# Recognition of an archaeal MoaD/ThiS family protein by a nanobody

The target is a MoaD/ThiS family protein from Archaea, possibly a single domain of it: MLITAHIDRENRTKPLALDRGANVSGLLRALGINPVTVIVARNGEVVMEDDELHDGDSLSIMSVVSGG

The starting binder is a 126-residue nanobody: QVQLVESGGGPVEAGGSLRLSCAASGRTDSIDLMAWFRQAPGKEREFLSVLVLEFNVTSIADSVKGRFTMSRDPAKITVYLQMNGLKPEDTAVYYCAAKSGVILALLRRADFYDDWGQGTQVTVSS

Structure prediction before any mutation:
Amino acid sequence: MLITAHIDRENRTKPLALDRGANVSGLLRALGINPVTVIVARNGEVVMEDDELHDGDSLSIMSVVSGG
Amino acid sequence: QVQLVESGGGPVEAGGSLRLSCAASGRTDSIDLMAWFRQAPGKEREFLSVLVLEFNVTSIADSVKGRFTMSRDPAKITVYLQMNGLKPEDTAVYYCAAKSGVILALLRRADFYDDWGQGTQVTVSS
């Protein structure tokens, strides 16, 4: 399964190969990204950590500043 | 403290449309999330949608996807819920909620939100 991740903090776009049935949590783990520091969106819609990814998905990983 | 005021509710015939508004005032510079929930009599609060203000991205509940759309006034802290194809089962009190802080896993949970409006009644007649 091939997906594209756009990581705003790094101003970088990365293609990734993930196992079938991988979810957003698995994507973040593969990238070494702490889930509490980001929001993930697909086509302008937020996707949750347990949402399954699909082949060809294009995801934006946006860093949040946790205030408090 | 944040004050939220919903408006735009009322009676509407089945198949009709309404646009709800929620205006935030007070300490609005700390608001990171604004969300819509609804509560029908005898039911728990149901998540409808959330907007992450910094990135202008939304999540919308599957039960209303394709009929309801959340949006924001770019000039102020006001969010909208456009409701199309209304059904009698959409009859409920609709609430606006706000949160300081963003945690992806908690965005759809009512108990995550600290600030709530008084609600606006939507009544869909058949």
């Amino acid at each position: 399964m091939l997906i594209t991740a756009h990581i705003d903090r790094e101003n970088r776009t990365k293609p990734l190969a993930l196992d079938r049935g991988a979810n957003v949590s698995g994507l973040l783990r593969a990238l070494g990204i702490n889930p509490v520091t980001v929001i993930v969106a697909r086509n302008g819609e937020v996707v949750m950590e347990d949402d399954e990814l699909h082949d060809g998905d294009s995801l934006s990983i946006m860093s949040v500043v946790s205030g408090g | 403290q944040v004050q939220l005021v919903e408006s735009g509710g009322g009676p509407v015939e089945a198949g009709g449309s309404l646009r709800l508004s929620c205006a935030a005032s007070g300490r609005t510079d700390s608001i990171d999330l604004m969300a819509w929930f609804r509560q029908a009599p005898g039911k728990e609060r149901e998540f409808l949608s959330v907007l992450v203000l910094e990135f202008n991205v939304t999540s919308i509940a599957d039960s209303v996807k394709g009929r309801f759309t959340m949006s924001r006034d770019p000039a102020k802290i006001t969010v909208y819920l456009q409701m199309n194809g209304l059904k009698p089962e959409d009859t409920a009190v609709y609430y606006c909620a706000a949160k300081s802080g963003v945690i992806l896993a908690l965005l759809r949970r009512a108990d995550f939100y600290d600030d709530w409006g008084q609600g606006t009644q939507v009544t869909v007649s058949s």

The site is largely hydrophobic. The target's strands supply Ile39, Val40, Ala41 and Met62, its helices Val24, Leu28, Pro35 and Val36, and an adjoining loop Val46, Val47 and Met48, followed by the acidic Glu49 and Asp50. The nanobody engages mainly through CDR2 and CDR3, and is numbered sequentially rather than by an antibody scheme.

All structures and binding changes here are computed predictions, not experimental observations. Each variant is compared with the reference, the best design up to that point.

## 1. Positions 107 and 108

With L107Y and R108F in CDR3, computed binding goes down sharply. In the reference, binder Leu107 only grazes the target's Ile39, Val46 and Met48, while binder Arg108 rests against Met48. The variant cannot be placed reliably on the target, so the effects of the two aromatic rings remain unresolved.

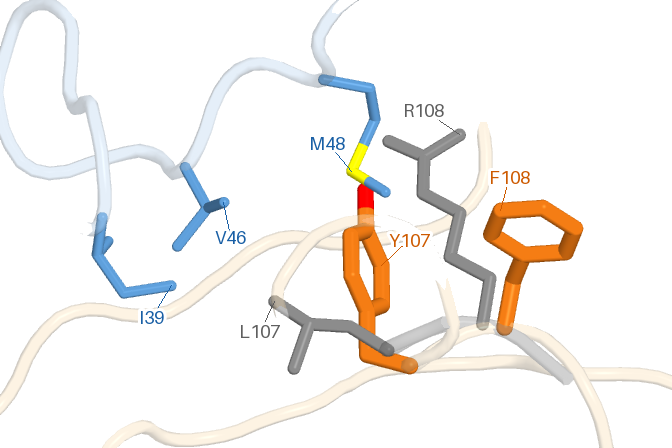
L107Y and R108F laid onto the reference pose near target Ile39, Val46 and Met48, with old side chains gray, new ones orange and target residues blue. These views use one predicted model apiece and draw its polar contacts as dashes; the text goes by what most predictions agree on, which may be fewer bonds.

## 2. Positions 55 and 104

F55M in CDR2 and L104Y in CDR3 leave predicted binding about level. Binder Phe55 touches target Met62, and methionine also reaches Ile39 and Val64. Binder Leu104 lies against target Ile39, Val40, Met48 and Glu49; tyrosine adds Val24, Val47 and a hydrogen bond to the Val47 backbone. The extra contacts bring no net gain, and the starting design remains the reference.

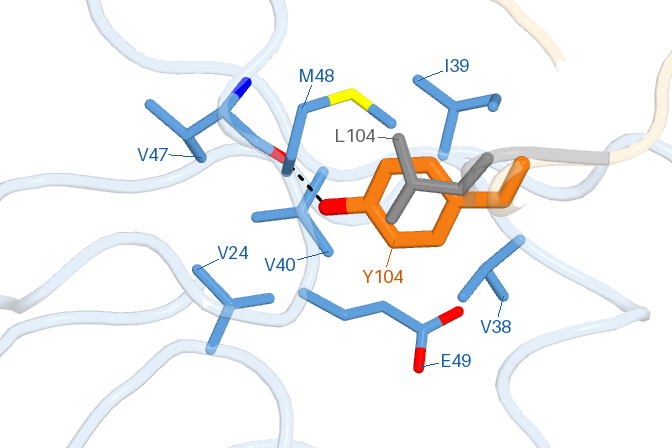
L104Y among target Val24, Ile39, Val40, Val47, Met48 and Glu49.

## 3. Positions 55 and 107

Combining F55V with L107I is predicted to diminish binding greatly. No dependable pose emerges. Both replacements branch close to the backbone, and valine may be too short to cover target Met62 as binder Phe55 does, but neither change is isolated.

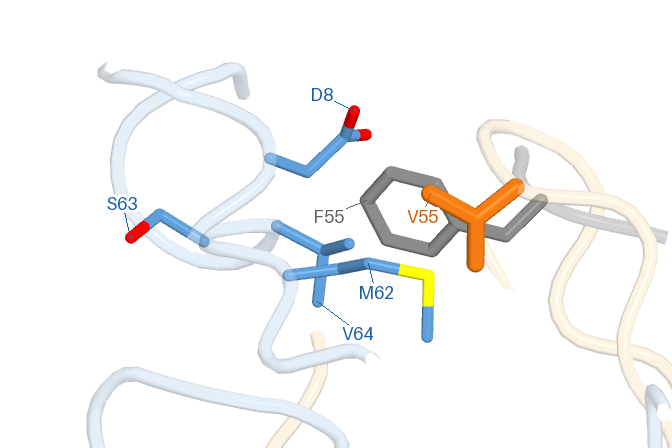
F55V near target Met62, Ser63 and Val64.

## 4. Positions 59 and 104

The variant carrying S59Y and L104Y outperforms the reference in silico. In CDR2, binder Ser59 touches target Val46, whereas tyrosine spans Val46 and Met48. Binder Tyr104 again reaches target Val24 and bonds to the Val47 backbone. Target Ile39 exchanges binder Val102 for Val52 and Phe55. Broader coverage of nonpolar surface plausibly explains the gain, and the pair enters the reference together.

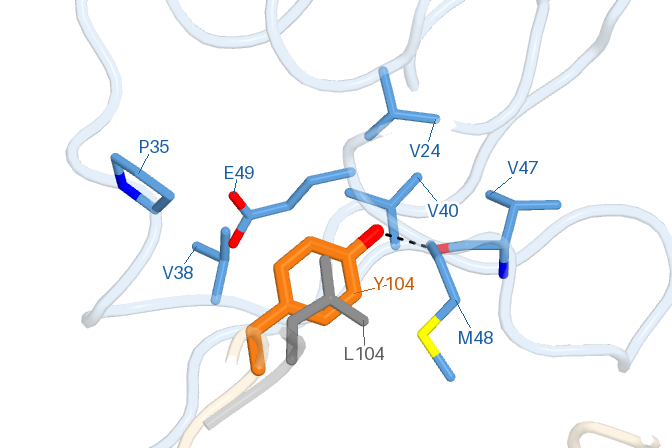
L104Y with target Val24, Pro35, Val40, Val47, Met48 and Glu49.

## 5. Position 57

V57M, alone in CDR2, makes predicted binding stronger. Binder Val57 contacts the target's Gly44, Val46 and Met62; methionine trades Val46 for Ala41. Its long, flexible chain may fit better over the small alanine and glycine. The gain comes even though binder Thr58 loses a backbone hydrogen bond to target Gly44, and target Ile39 returns from binder Val52 and Phe55 to Val102. Met57 is carried forward.

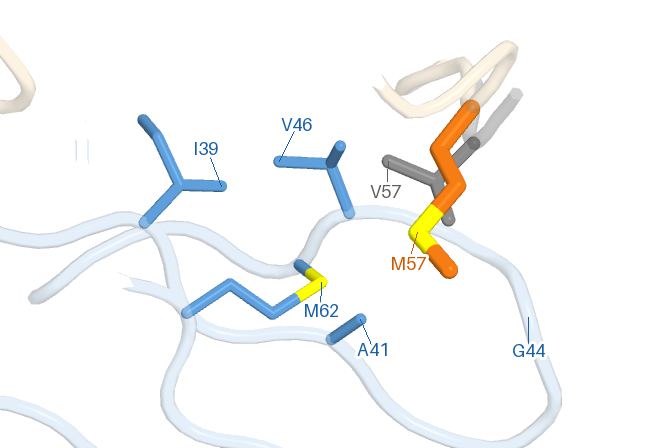
V57M beside target Ala41, Gly44, Val46 and Met62.

## 6. Positions 59 and 104

After Y59S and Y104Q, predicted binding is much weaker. The model finds no convincing arrangement. The binder loses both the ring over target Val46 and Met48 and the ring among target Val24, Leu28 and Val40. Polar side chains probably suit these surfaces poorly, though their separate costs are unknown.

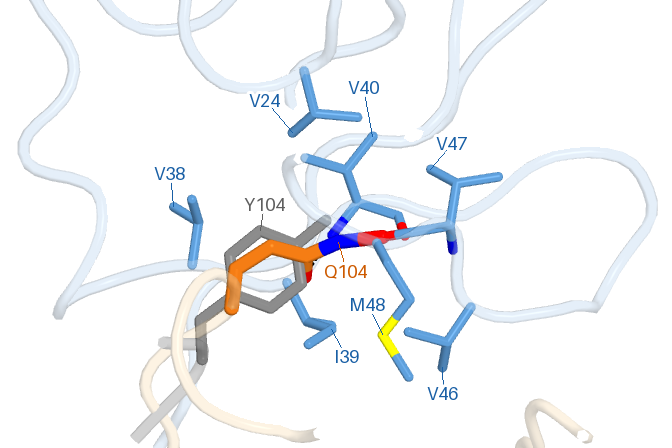
Y104Q near target Val24, Ile39, Val40, Val47 and Met48.

## 7. Positions 52 and 108

V52T in CDR2 with R108Q underperforms badly in silico. Binder Val52 only brushes target Val46, but Arg108 now pairs its contact on target Met48 with a salt bridge to Asp50. Neutral glutamine cannot supply that charge, which may contribute to the lack of a reliable pose.

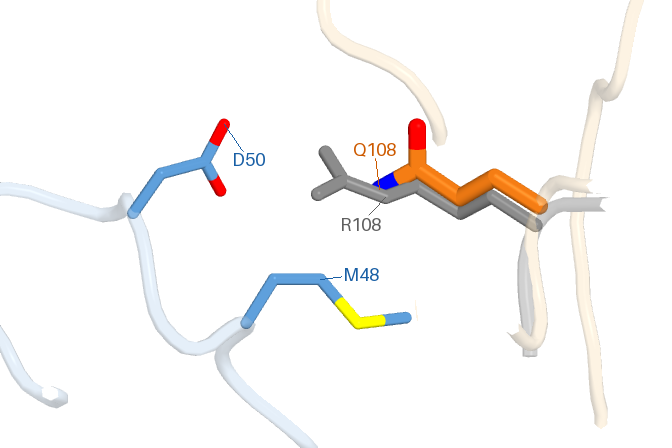
R108Q laid onto the reference pose beside target Met48 and Asp50.

## 8. Positions 32 and 108

Computed binding drops steeply with D32T in CDR1 and R108L. Binder Asp32 has no persistent target contact in the reference. Leucine at 108 could in principle lie against target Met48, but cannot pair with Asp50. The complex is again uncertain, and the CDR1 change may share the blame.

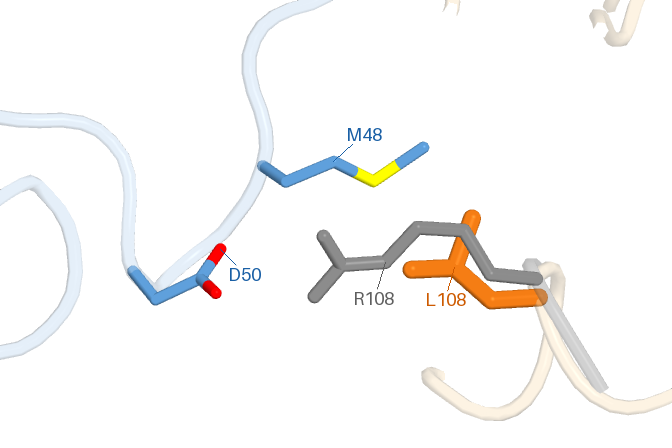
R108L laid onto the reference pose beside target Met48 and Asp50.

## 9. Positions 55 and 57

F55M together with M57V is predicted to diminish binding substantially. Binder Met55 adds target Ile39 and Val64, Val57 regains target Val46 while keeping Ala41, and Thr58 recovers its bond to target Gly44. These contacts do not explain the loss. Undoing the favorable V57M is a likely contributor.

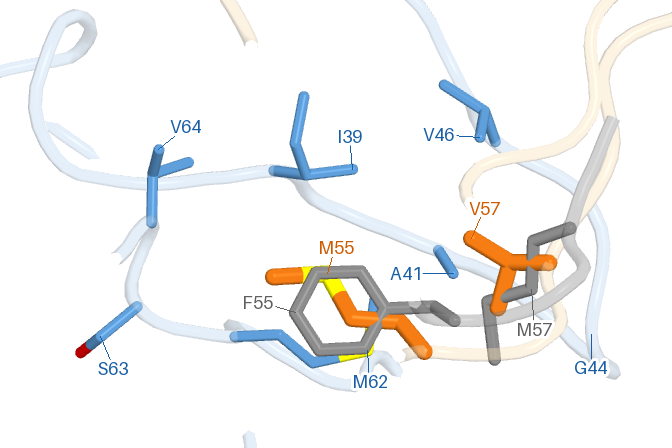
M57V and F55M over target Ile39, Ala41, Gly44, Val46, Met62 and Val64.

## 10. Positions 57 and 108

Predicted binding is far weaker with M57I and R108M, and no trustworthy pose remains. Branched isoleucine may fit over target Ala41 and Gly44 less well than binder Met57, while methionine at 108 offers length without the charge for target Asp50. Either could matter.

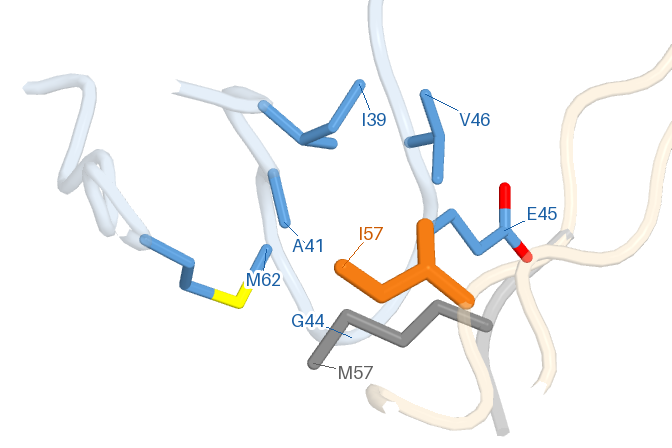
M57I laid onto the reference pose near target Ala41, Gly44, Val46 and Met62.

## 11. Positions 50 and 104

V50L in CDR2 and Y104F leave computed binding essentially unchanged. Binder Leu50 settles against target Met48, which valine hardly reaches. Binder Phe104 keeps the tyrosine's packing and loses the bond to target Val47, but gains packing and a backbone hydrogen bond with Pro35. The binder also forms new hydrogen bonds to the backbones of target Thr37 and Val65. The ring may matter more than its hydroxyl, although compensation is possible. The reference stands.

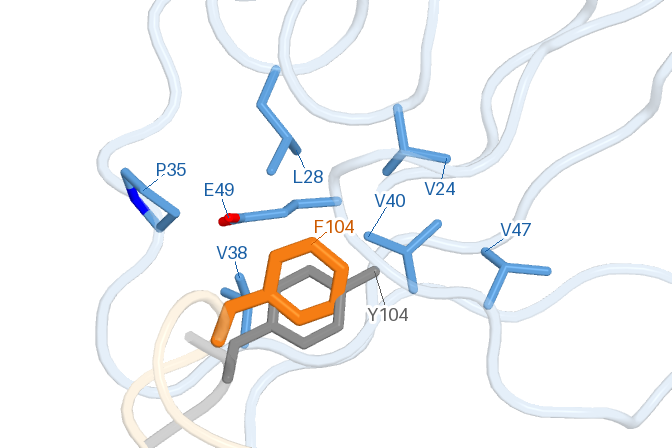
Y104F among target Val24, Leu28, Pro35, Val40 and Val47.

## 12. Position 108

R108F by itself sends computed binding far down. The variant has no credible pose, and this time a single replacement is responsible. Phenylalanine offers nonpolar surface for target Met48 but no charge for Asp50. All the replacements tried here remove that charge and accompany large losses, suggesting that the salt bridge is important.

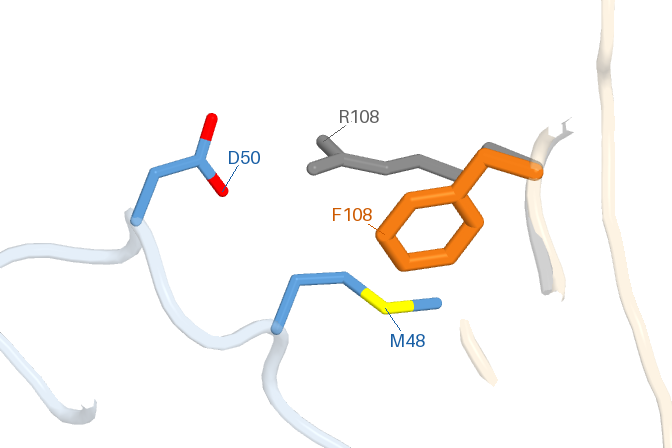
R108F laid onto the reference pose beside target Met48 and Asp50.

## 13. Position 55

The single replacement F55L underperforms in silico. Leucine extends the contact with target Met62 to Ile39 and Val64, and binder Glu54 gains a hydrogen bond to the target's Val65 backbone. As with methionine here, more contacts bring no advantage. The flat ring may simply fit better against target Met62, so Phe55 stays.

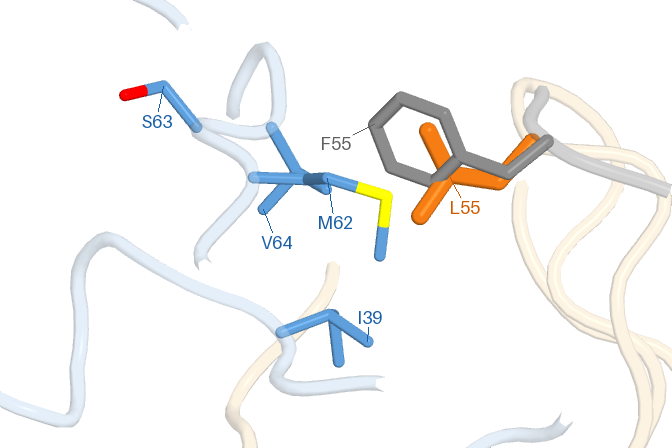
F55L beside target Ile39, Met62 and Val64.

## 14. Positions 103 and 105

I103N and A105S in CDR3 are predicted to boost binding. Binder Ile103 has no lasting target contact, whereas asparagine meets target Val36. Binder Ala105 scarcely touches target Glu49, whereas serine hydrogen-bonds to it. Binder Val52 and Phe55 also regain target Ile39, and Glu54 bonds to the target's Val65 backbone. A small donor suits the acidic Glu49, but the credit belongs to the pair, which joins the reference.

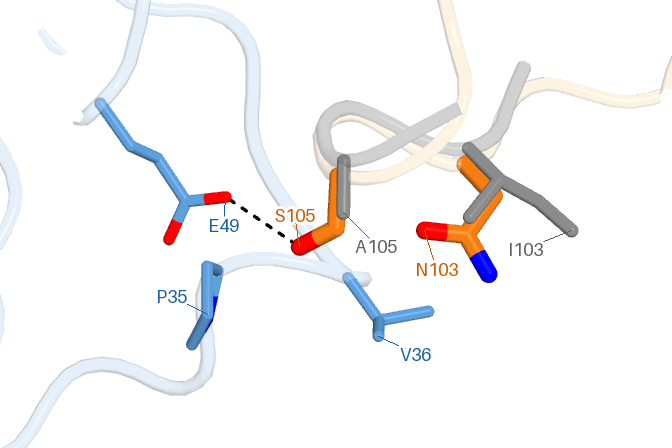
A105S and I103N beside target Pro35, Val36 and Glu49.

## 15. Positions 32 and 59

With D32G and Y59I, computed binding goes down heavily. The binder loses Asp32's faint touch on target Gly67. Binder Ile59 still contacts target Val46 and Met48, but neighboring Thr58 loses its backbone hydrogen bond to Val46, which binder Met57 now touches. A shift in CDR2 or added flexibility from glycine could be responsible.

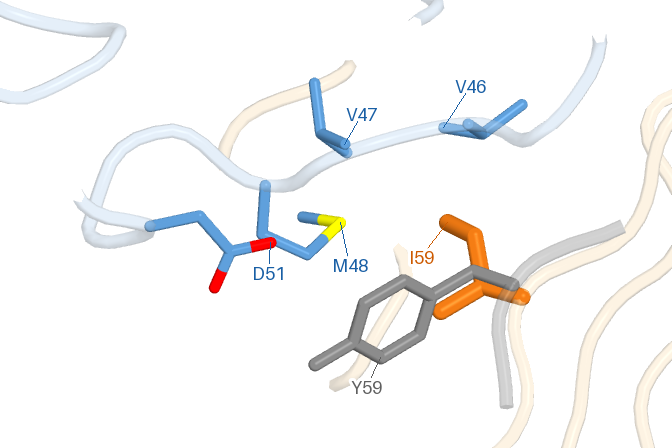
Y59I near target Val46, Met48 and Asp51.

## 16. Position 105

S105D alone makes predicted binding much weaker, leaving no reliable pose. Binder Ser105 hydrogen-bonds to target Glu49, and aspartate would put a negative charge beside that carboxylate. Repulsion and loss of the hydrogen-bond donor are the likely causes.

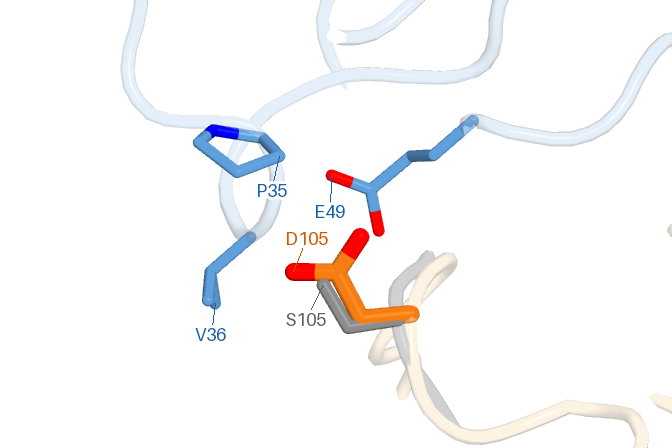
S105D laid onto the reference pose near target Pro35, Val36 and Glu49.

## 17. Positions 59 and 105

Y59L with S105R is predicted to diminish binding. Binder Leu59 retains target Val46 and Met48, and Arg105 forms a salt bridge with target Glu49 and touches Pro35. However, binder Val52 and Phe55 leave target Ile39, and Glu54 loses its bond to target Val65. The new charge pair apparently cannot offset these losses or the missing ring, and neither replacement is kept.

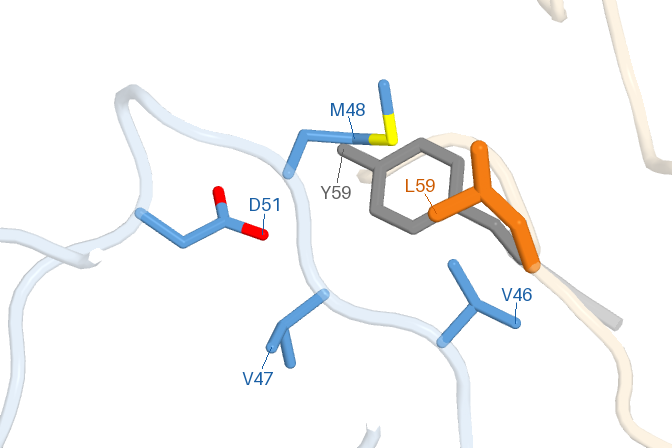
Y59L near target Val46, Met48 and Asp51.

## The preferred design and what the target asks for

Variant 14 is the best overall, combining V57M, S59Y, I103N, L104Y and A105S. Its predicted binding is far stronger than that of the starting design, and its interface is modelled with confidence.

Its sequence is: QVQLVESGGGPVEAGGSLRLSCAASGRTDSIDLMAWFRQAPGKEREFLSVLVLEFNMTYIADSVKGRFTMSRDPAKITVYLQMNGLKPEDTAVYYCAAKSGVNYSLLRRADFYDDWGQGTQVTVSS

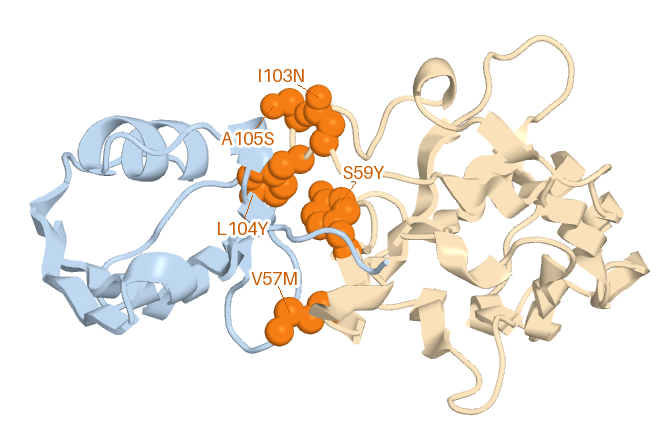
The final complex, with the target pale blue, the binder pale orange and side chains that differ from the start as orange spheres.

In CDR2, the predictions favor phenylalanine at 55 against target Ile39 and Met62, methionine at 57 over target Ala41 and Gly44, and tyrosine at 59 across target Val46 and Met48. Between them, binder Thr58 holds a backbone hydrogen bond to target Val46.

In CDR3, they favor an aromatic ring at 104 among target Val24, Leu28, Pro35 and Val40, and polar partners for the target's acids: serine at 105 for Glu49, introduced together with asparagine at 103, and arginine at 108 for Asp50.

The clearest things to avoid are a negative charge at 105 and loss of the arginine at 108. Aliphatic side chains at 55 and 59 and branched ones at 57 are also disfavored, though much of that evidence comes from paired replacements. On this surface, suitable shape and charge appear to count for more than additional contacts.